# A minibinder against a GNAT-family N-acyltransferase

The target, a predicted GNAT-family N-acyltransferase from Eubacteriales: MQIKWLKGTDDLTDAYKIRFKVFVEEQNVPADIEIDDIDGIAHHLVVYQDGIPVGTGRVFEQGGRYYLGRIAVLKEYRKQHIGSLIVKLLLQKAFEWGAEEVHIHAQTSALEFYKKLGFIPYGEPYDEAGIGHISMVAYRKK

The starting minibinder, 88 residues long: SRVARQARWLRRQLRRHGFSEHMVKILIAVFRSFSAGGLFARDSVQEILDFLVQFGRDISAVPAPQDDFDPYDDGASLAAREAWARRQ

In silico complex, binder last:
Amino acid sequence: MQIKWLKGTDDLTDAYKIRFKVFVEEQNVPADIEIDDIDGIAHHLVVYQDGIPVGTGRVFEQGGRYYLGRIAVLKEYRKQHIGSLIVKLLLQKAFEWGAEEVHIHAQTSALEFYKKLGFIPYGEPYDEAGIGHISMVAYRKK
Amino acid sequence: SRVARQARWLRRQLRRHGFSEHMVKILIAVFRSFSAGGLFARDSVQEILDFLVQFGRDISAVPAPQDDFDPYDDGASLAAREAWARRQ
Repeated sequence: MQIKWLKGTDDLTDAYKIRFKVFVEEQNVPADIEIDDIDGIAHHLVVYQDGIPVGTGRVFEQGGRYYLGRIAVLKEYRKQHIGSLIVKLLLQKAFEWGAEEVHIHAQTSALEFYKKLGFIPYGEPYDEAGIGHISMVAYRKK
Repeated sequence: SRVARQARWLRRQLRRHGFSEHMVKILIAVFRSFSAGGLFARDSVQEILDFLVQFGRDISAVPAPQDDFDPYDDGASLAAREAWARRQ
């Protein structure tokens, strides 16, 4: 297993391959919105197993807050702690940059996953296009 | 090399802490990634072990059947989320 960090200005091909398979092909997100302007300012993580890029995620600062997002694991490689590894690595990266708190906008189906990784829900749950969402925050531990 | 010697010792200790071989592989990958980034430059090998043990406990707290990808977009702009929702 290999872990690779990429700046938003690096070659993001391997991160995009994973995101395309998961979000565009599996989840039917339109390809024209999957790649966005955040990619250029984010730091990206790619996890490789046997030379195959199998998981990715990104962390970025916007409006004075740190966010995680675009967390994806190839279907064949799920349920092996790769998703939790990615989230924990992205959190650690943000905390190394001096973040006191890190935010996500999670689907309610992922609530228990993020809670076990130290995220706390806040604000009102909301539905968008029939999909429940909630904001969550993880704090730097002392 | 020093990193290679540290990795061999760390594998043995992580096994003694009860981590599966899969989790040991993950934690050694974390060790190598952070060492290449200079994170452990001033740490003793015992301090590195303590970090990896806690890191492994944190990610193991998520049961494997629940370790799935998050299909939801992050805190990107509201416009991106609204565009995605309209196409559903």

Binder helices 2 and 3 lie over a hydrophobic patch formed by the target's Met1, Ile3, Leu85 and Leu89. A long binder loop then runs past target His81 and Ser84 toward target Arg70 and Gln107.

All the structures and changes in binding here come from computation, not measurement. Each mutant is built from and compared with the incumbent, the best design so far. Residues are the binder's unless marked as the target's.

## Helices 2 and 3 and the long loop

Val30Glu puts a carboxylate in helix 2, where the valine rests against target Leu89. If I had to sum up the prediction, it'd be "far worse." No reliable pose emerges, but the likely cost is burying a charge against a hydrophobic surface.

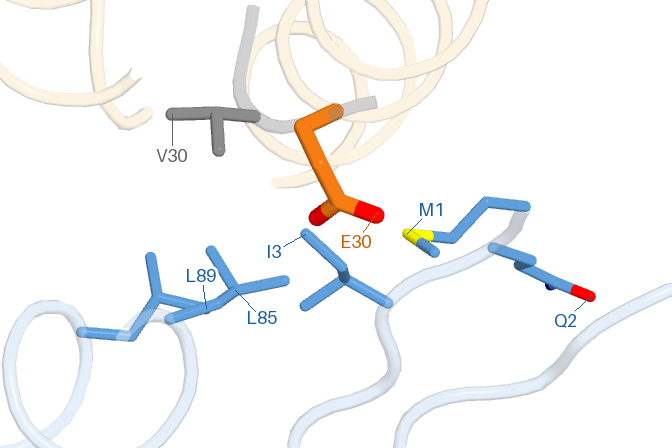
Val30Glu laid onto the incumbent's pose, with the old side chain gray, the new one orange, and target residues including Ile3, Leu85 and Leu89 blue. Throughout, dashed lines are the polar contacts of just the one model drawn; a bond that most other predictions lack is treated as absent in the text.

Met23Trp enlarges a helix 2 residue that leans on target His81. As modeled, it appears to impair binding. The tryptophan keeps that contact and Leu39 gains one with target Glu96, but His22 loses its hydrogen bond and packing with target Gln80, and Ala29 leaves target Met1. The bulky indole may unseat its own helix.

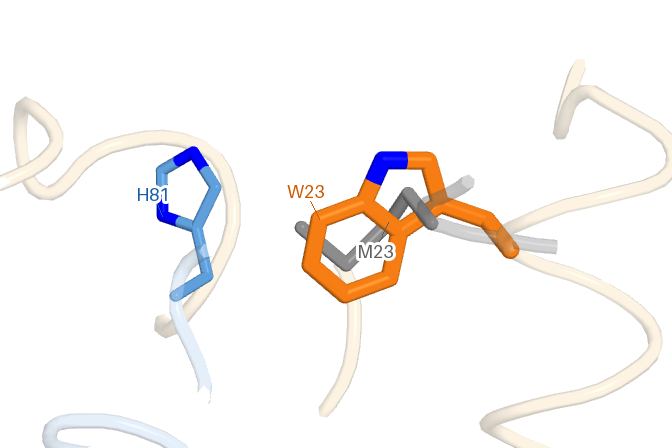
Met23Trp beside target His81.

Tyr72Asp replaces a loop ring that lies along target His105, Ala106 and Gln107. This mutant is expected to bind less avidly than the incumbent. It cannot be placed with confidence, and either the missing ring or the new charge could be responsible.

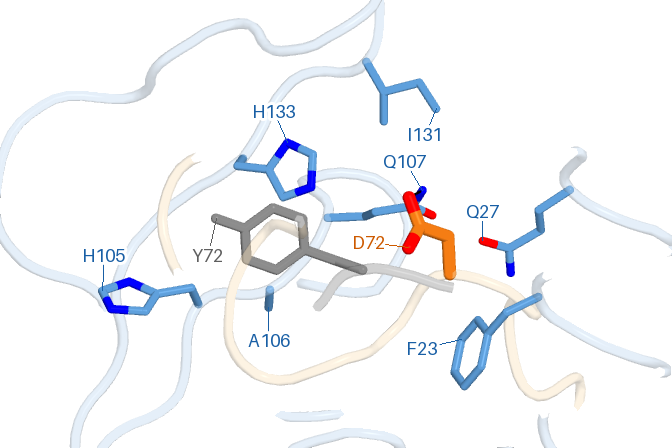
Tyr72Asp with target Phe23, His105, Ala106 and Gln107.

Ile26Leu, Leu39Tyr and Asp58Met come together. Ile26 sits against target Met1 and Leu85, Leu39 grazes target Glu96, and Asp58 in helix 3 forms a salt bridge with target Lys88. With all three present, the binder's hold is predicted to loosen. The pose is uncertain, and although methionine cannot keep the salt bridge, no one substitution can be blamed.

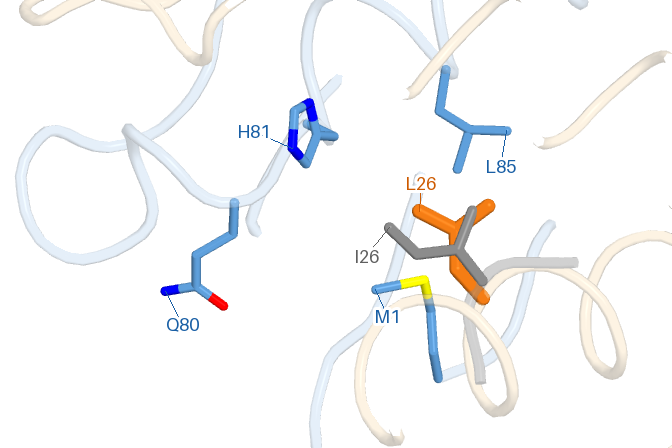
Ile26Leu near target Met1, Gln80, His81 and Leu85.

Ile59Tyr alters a helix 3 residue nestled against target Ser84, Leu85 and Lys88, its backbone hydrogen-bonded to target His81. The computed effect on binding is a large reduction. There is no dependable pose, though I suspect the ring is too big for the space.

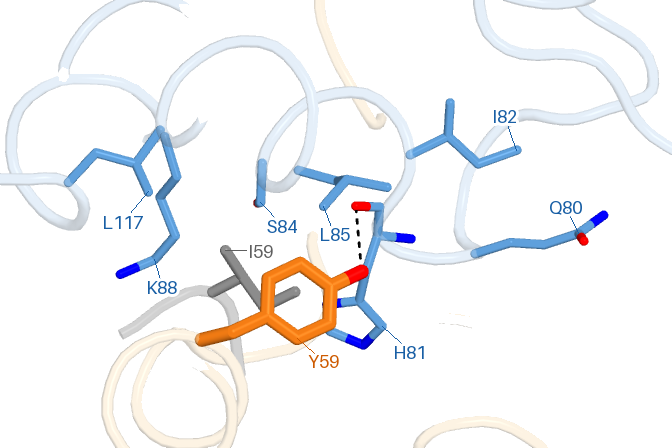
Ile59Tyr among target His81, Ser84, Leu85 and Lys88.

Ile26Thr, Ile59Leu and Asp74Glu change both isoleucines touching target Leu85, plus a loop aspartate that pairs with target Arg58 and contacts target Phe60. In a word, the prediction is "worse." Modest as these substitutions look, the complex is no longer well defined, and their effects cannot be separated.

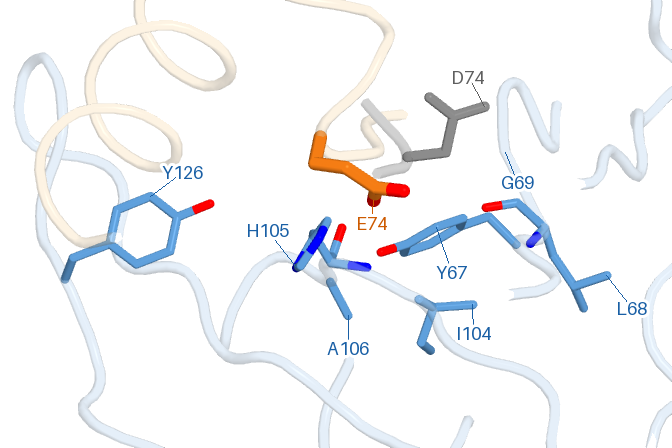
Asp74Glu near target Tyr67, Gly69, His105 and Tyr126.

Tyr72Ser removes the ring from target His105, Ala106 and Gln107, leaving a small, neutral side chain. In the model, binding appears essentially unaffected, and the starting design stays. Serine only brushes those residues and others nearby, while Ile59 loses its backbone hydrogen bond to target His81. The ring seems dispensable here, which points to charge as aspartate's problem.

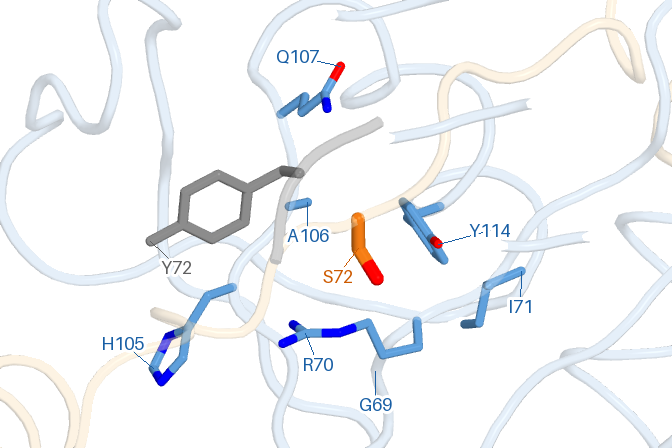
Tyr72Ser with target Arg70, His105, Gln107 and Tyr114.

Ile59Ala trims the side chain lodged against target Ser84, Leu85 and Lys88. The mutant is expected to bind far less avidly than the incumbent, and it finds no convincing pose. With alanine and tyrosine both faring badly, this spot probably needs a medium-sized hydrophobic residue that fills it without crowding.

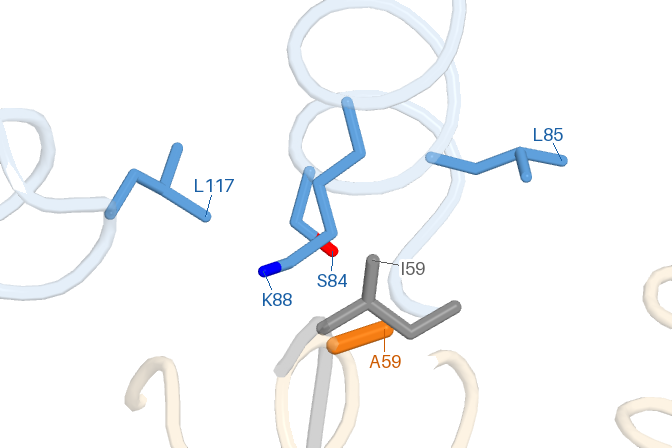
Ile59Ala facing target Ser84, Leu85, Lys88 and Leu117.

Phe34Arg exchanges a helix 2 ring, which contacts target Leu89 and Gln92, for a long, positive side chain. With arginine present, the predicted hold tightens, and this mutant becomes the incumbent. Arg34 forms a salt bridge with target Glu96, against which Leu39 now also settles. This edge of the patch apparently rewards charge pairing more than hydrophobic cover.

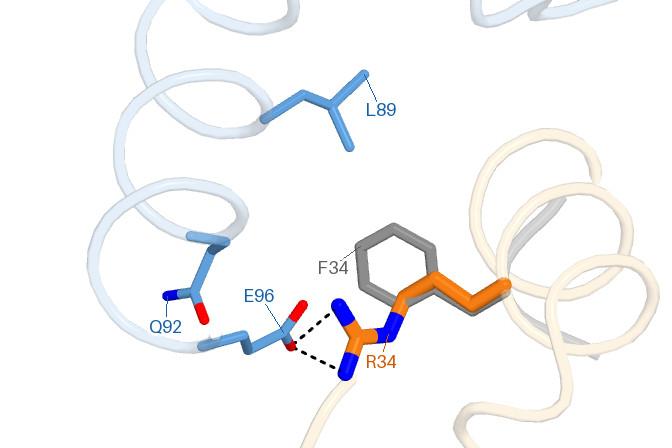
Phe34Arg beside target Leu89, Gln92 and Glu96.

## The loop and the surface around target His81

Tyr72Asp returns in the Arg34 background, where the tyrosine contacts target Gly69, Ile104, His105, Ala106 and Tyr114 and hydrogen-bonds to that histidine's backbone. Judged against the incumbent, the predicted effect is a large reduction in binding. The binder adopts a different pose, with Asp72 against target Phe113 and hydrogen-bonded to the backbone of target Gly83. Again, the tyrosine's site seems inhospitable to a carboxylate.

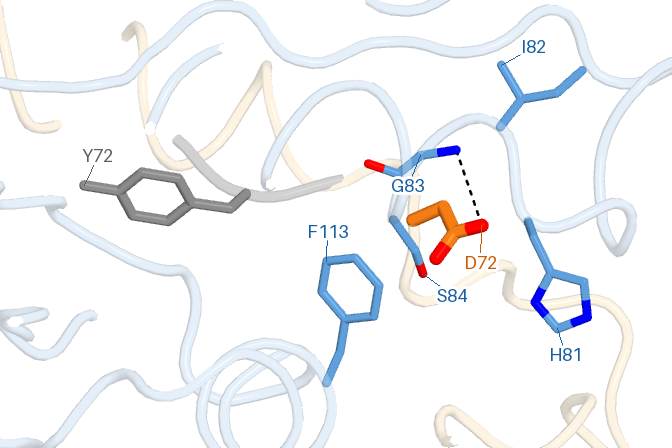
Tyr72Asp near target Gly83 and Phe113, with the old binder laid onto the new pose.

Val30Ile, Val62Leu and Tyr72Phe lengthen two valines and remove the hydroxyl from the tyrosine beside target His105. Val30 touches target Leu89, and Val62 in the loop touches target Ser84, Phe113 and Leu117. I'd sum up the predicted binding as "far worse." No trustworthy pose results. Crowding at either valine's site is plausible, but none of the three is tested alone.

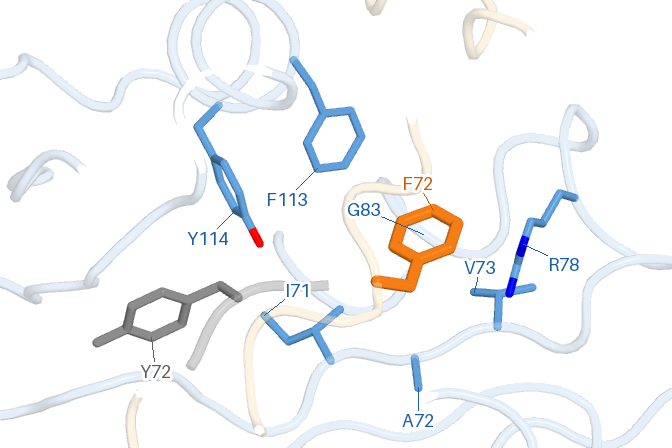
Tyr72Phe laid onto the incumbent's pose, near target Ile71, Phe113 and Tyr114.

Ser60Leu changes a helix 3 residue that only skims target His81. In the model it appears to enhance binding, and it is carried forward. Leu60 and Ile59 both now pack against that histidine, although Ile59 gives up its backbone hydrogen bond to it and Leu39 leaves target Glu96. Nonpolar contact with the imidazole probably outweighs those losses.

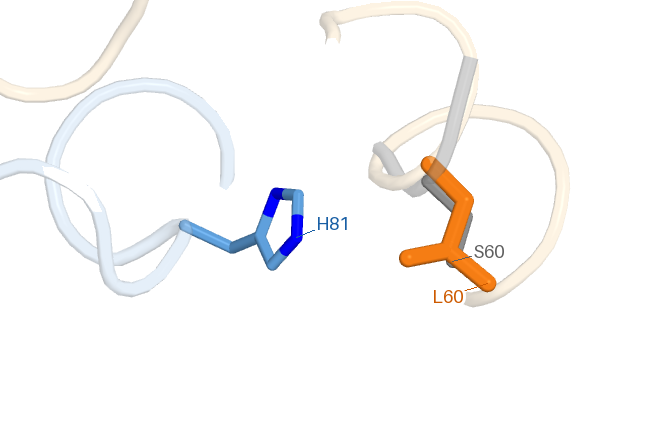
Ser60Leu next to target His81.

Leu60Tyr offers target His81 an aromatic ring in place of that leucine. This mutant is predicted to bind less avidly than the incumbent. Tyrosine still meets the histidine, but the pose shifts and Pro71 comes against target Phe113. Leucine may be about as much bulk as fits without rearrangement.

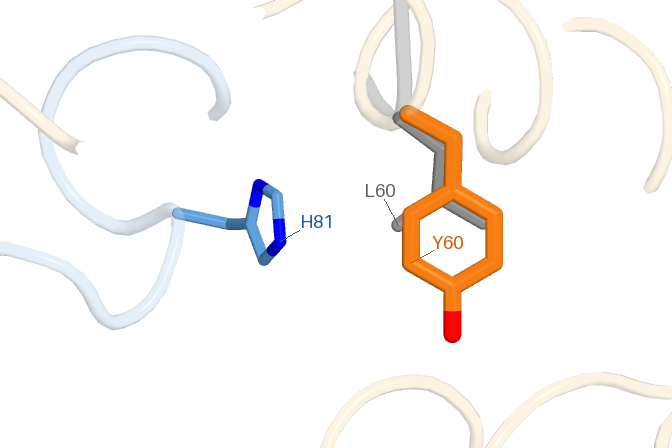
Leu60Tyr next to target His81.

Ile26Thr, Ala29Tyr and Ala61Met span helices 2 and 3. Ile26 covers target Met1 and Leu85, Ala29 faces target Met1 and Ile3, and Ala61 just reaches target Lys116. With these present, the modeled hold loosens greatly, and the binder's placement is unresolved. Polarity at 26 or bulk at 29 could disturb the hydrophobic patch, though neither is isolated.

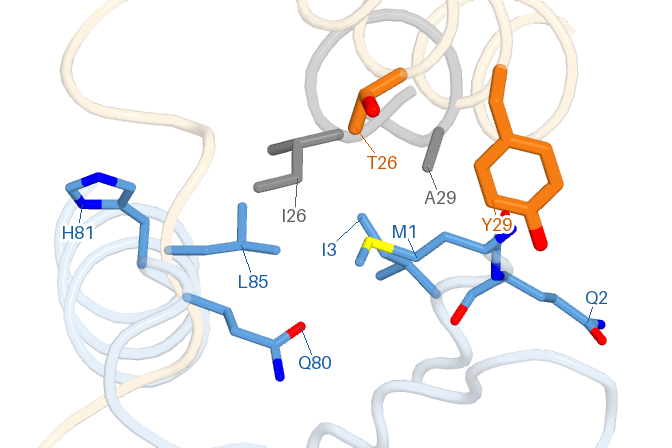
Ile26Thr and Ala29Tyr laid onto the incumbent's pose, by target Met1, Ile3 and Leu85.

## The loop, helix 4 and the rim of the site

Asp70Ser removes a charge from the loop, where the aspartate lightly touches target Phe23 and Gln27. The computed effect on binding is an improvement, making this the incumbent. Ser70 has no persistent target contact in this model, and Trp84 loses its packing with target Ile33, so the contacts don't explain the gain. Shedding an unpaired carboxylate may make it cheaper to displace water.

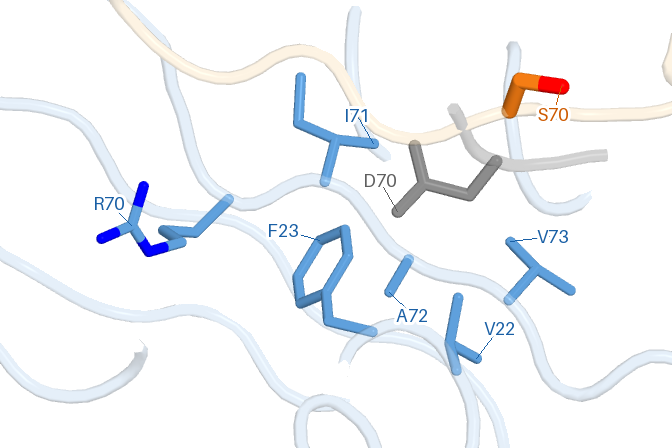
Asp70Ser near target Val22, Phe23, Ala72 and Val73.

Leu78Tyr alters a helix 4 residue lying against target Glu128 and His133. My word for this prediction would be "neutral," and leucine stays. Tyrosine keeps only the contact with the glutamate, suggesting that little depends on the exact fit here.

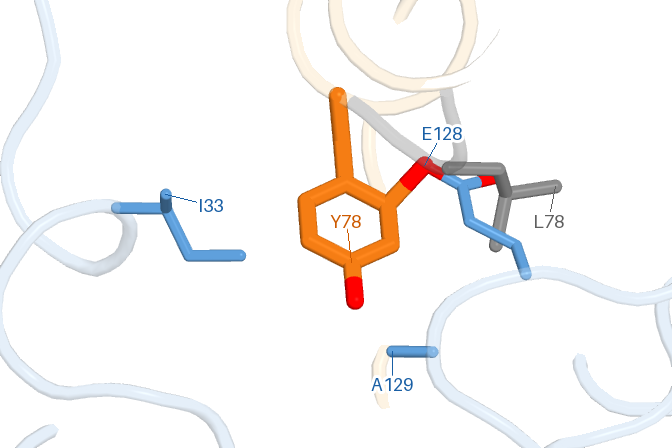
Leu78Tyr near target Ile33, Glu128 and Ala129, with the old binder laid onto the new pose.

Arg34Ala, Asp68Thr and Phe69Leu replace the arginine paired with target Glu96 and two loop residues, Asp68 against target Lys79 and Phe69 against target Ile71 and Phe113. Modeled together, they appear to impair binding. Ala34 makes no lasting contact, and Phe51 leaves target Gln92. Thr68 stays on target Lys79, while Leu69 meets target Ala110 and Phe113. The lost salt bridge is one suspect, but the loop substitutions may also contribute.

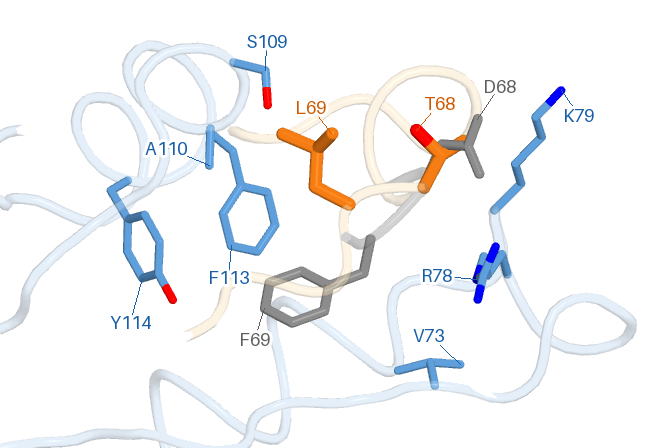
Phe69Leu and Asp68Thr with target Lys79, Ala110 and Phe113.

Gly37Glu, Pro65Ser and Ala76Glu affect peripheral positions. Gly37 in helix 2 has no regular partner, Pro65 in the loop grazes target Lys79, and Ala76 in helix 4 brushes target Glu128. The mutant is expected to bind more avidly than the incumbent, and replaces it. Glu37 forms a salt bridge with target Lys93, Ser65 keeps the same glancing contact, and Glu76 finds no stable one. Asp67 loses its hydrogen bonds to the backbone of target His81 and Ile82. The new charge pair is an attractive explanation, but the credit belongs to the set.

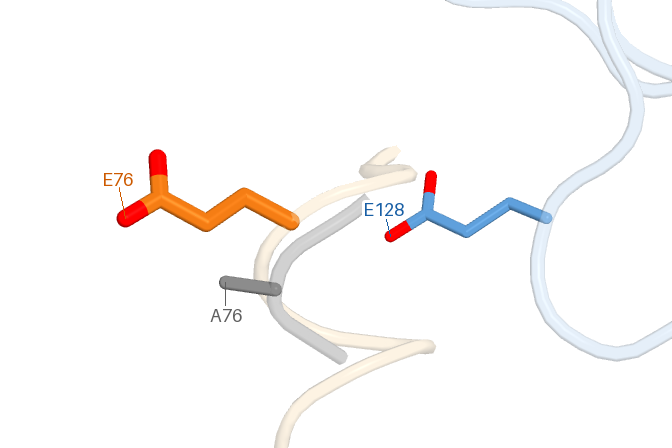
Ala76Glu near target Glu128.

Ser70Thr adds a methyl group to a serine that, in this incumbent, touches target Ala72 and hydrogen-bonds to the backbone of target Val73 and, through its own backbone, to target Gln27. With threonine present, the predicted hold stays about the same, so serine is retained. Thr70 lies against target Val22, Phe23 and Ala72 and hydrogen-bonds to target Arg78, while Val62 loses packing with target Lys116 and Tyr72 with target Arg70. The gains and losses may simply cancel.

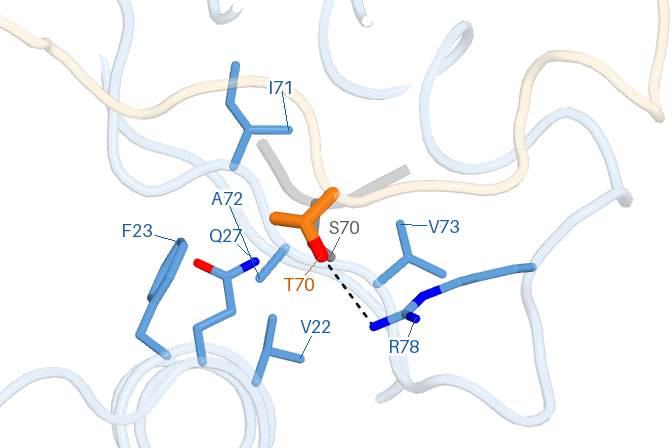
Ser70Thr among target Val22, Phe23, Ala72 and Arg78.

## The whole interface

The best design overall: SRVARQARWLRRQLRRHGFSEHMVKILIAVFRSRSAEGLFARDSVQEILDFLVQFGRDILAVPASQDDFSPYDDGESLAAREAWARRQ

It carries Phe34Arg, Gly37Glu, Ser60Leu, Pro65Ser, Asp70Ser and Ala76Glu. It is predicted to bind far better than the start, with a confidently modeled interface.

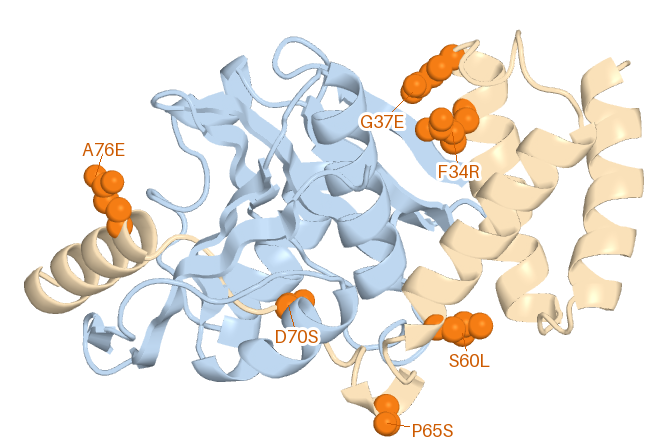
The final complex, with the target pale blue, the binder pale orange, and side chains that differ from the start as orange spheres.

The predictions favor a closely fitted hydrophobic center, with Ile26, Ala29, Val30, Phe55 and Ile59 covering target Met1, Ile3, Leu85 and Leu89. Beside it, target His81 is best served by flexible, nonaromatic side chains, methionine at 23 and leucine at 60. At the rim, the favored design pairs opposite charges: Arg34 with target Glu96, Glu37 with target Lys93, and Asp58 with target Lys88. Only the first pair has the support of a single substitution.

In the modeled loop, Val62 and Phe69 rest on target Phe113, and Asp67 hydrogen-bonds to target Gly83 and Ser84. Position 70 favors a small, neutral hydroxyl residue, either serine or threonine, and position 72 takes tyrosine or, at least in the starting background, serine.

What the predictions argue against is negative charge at 30, 70 or 72, a large aromatic ring at 23, 59 or 60, and a side chain too small to fill the space at 59.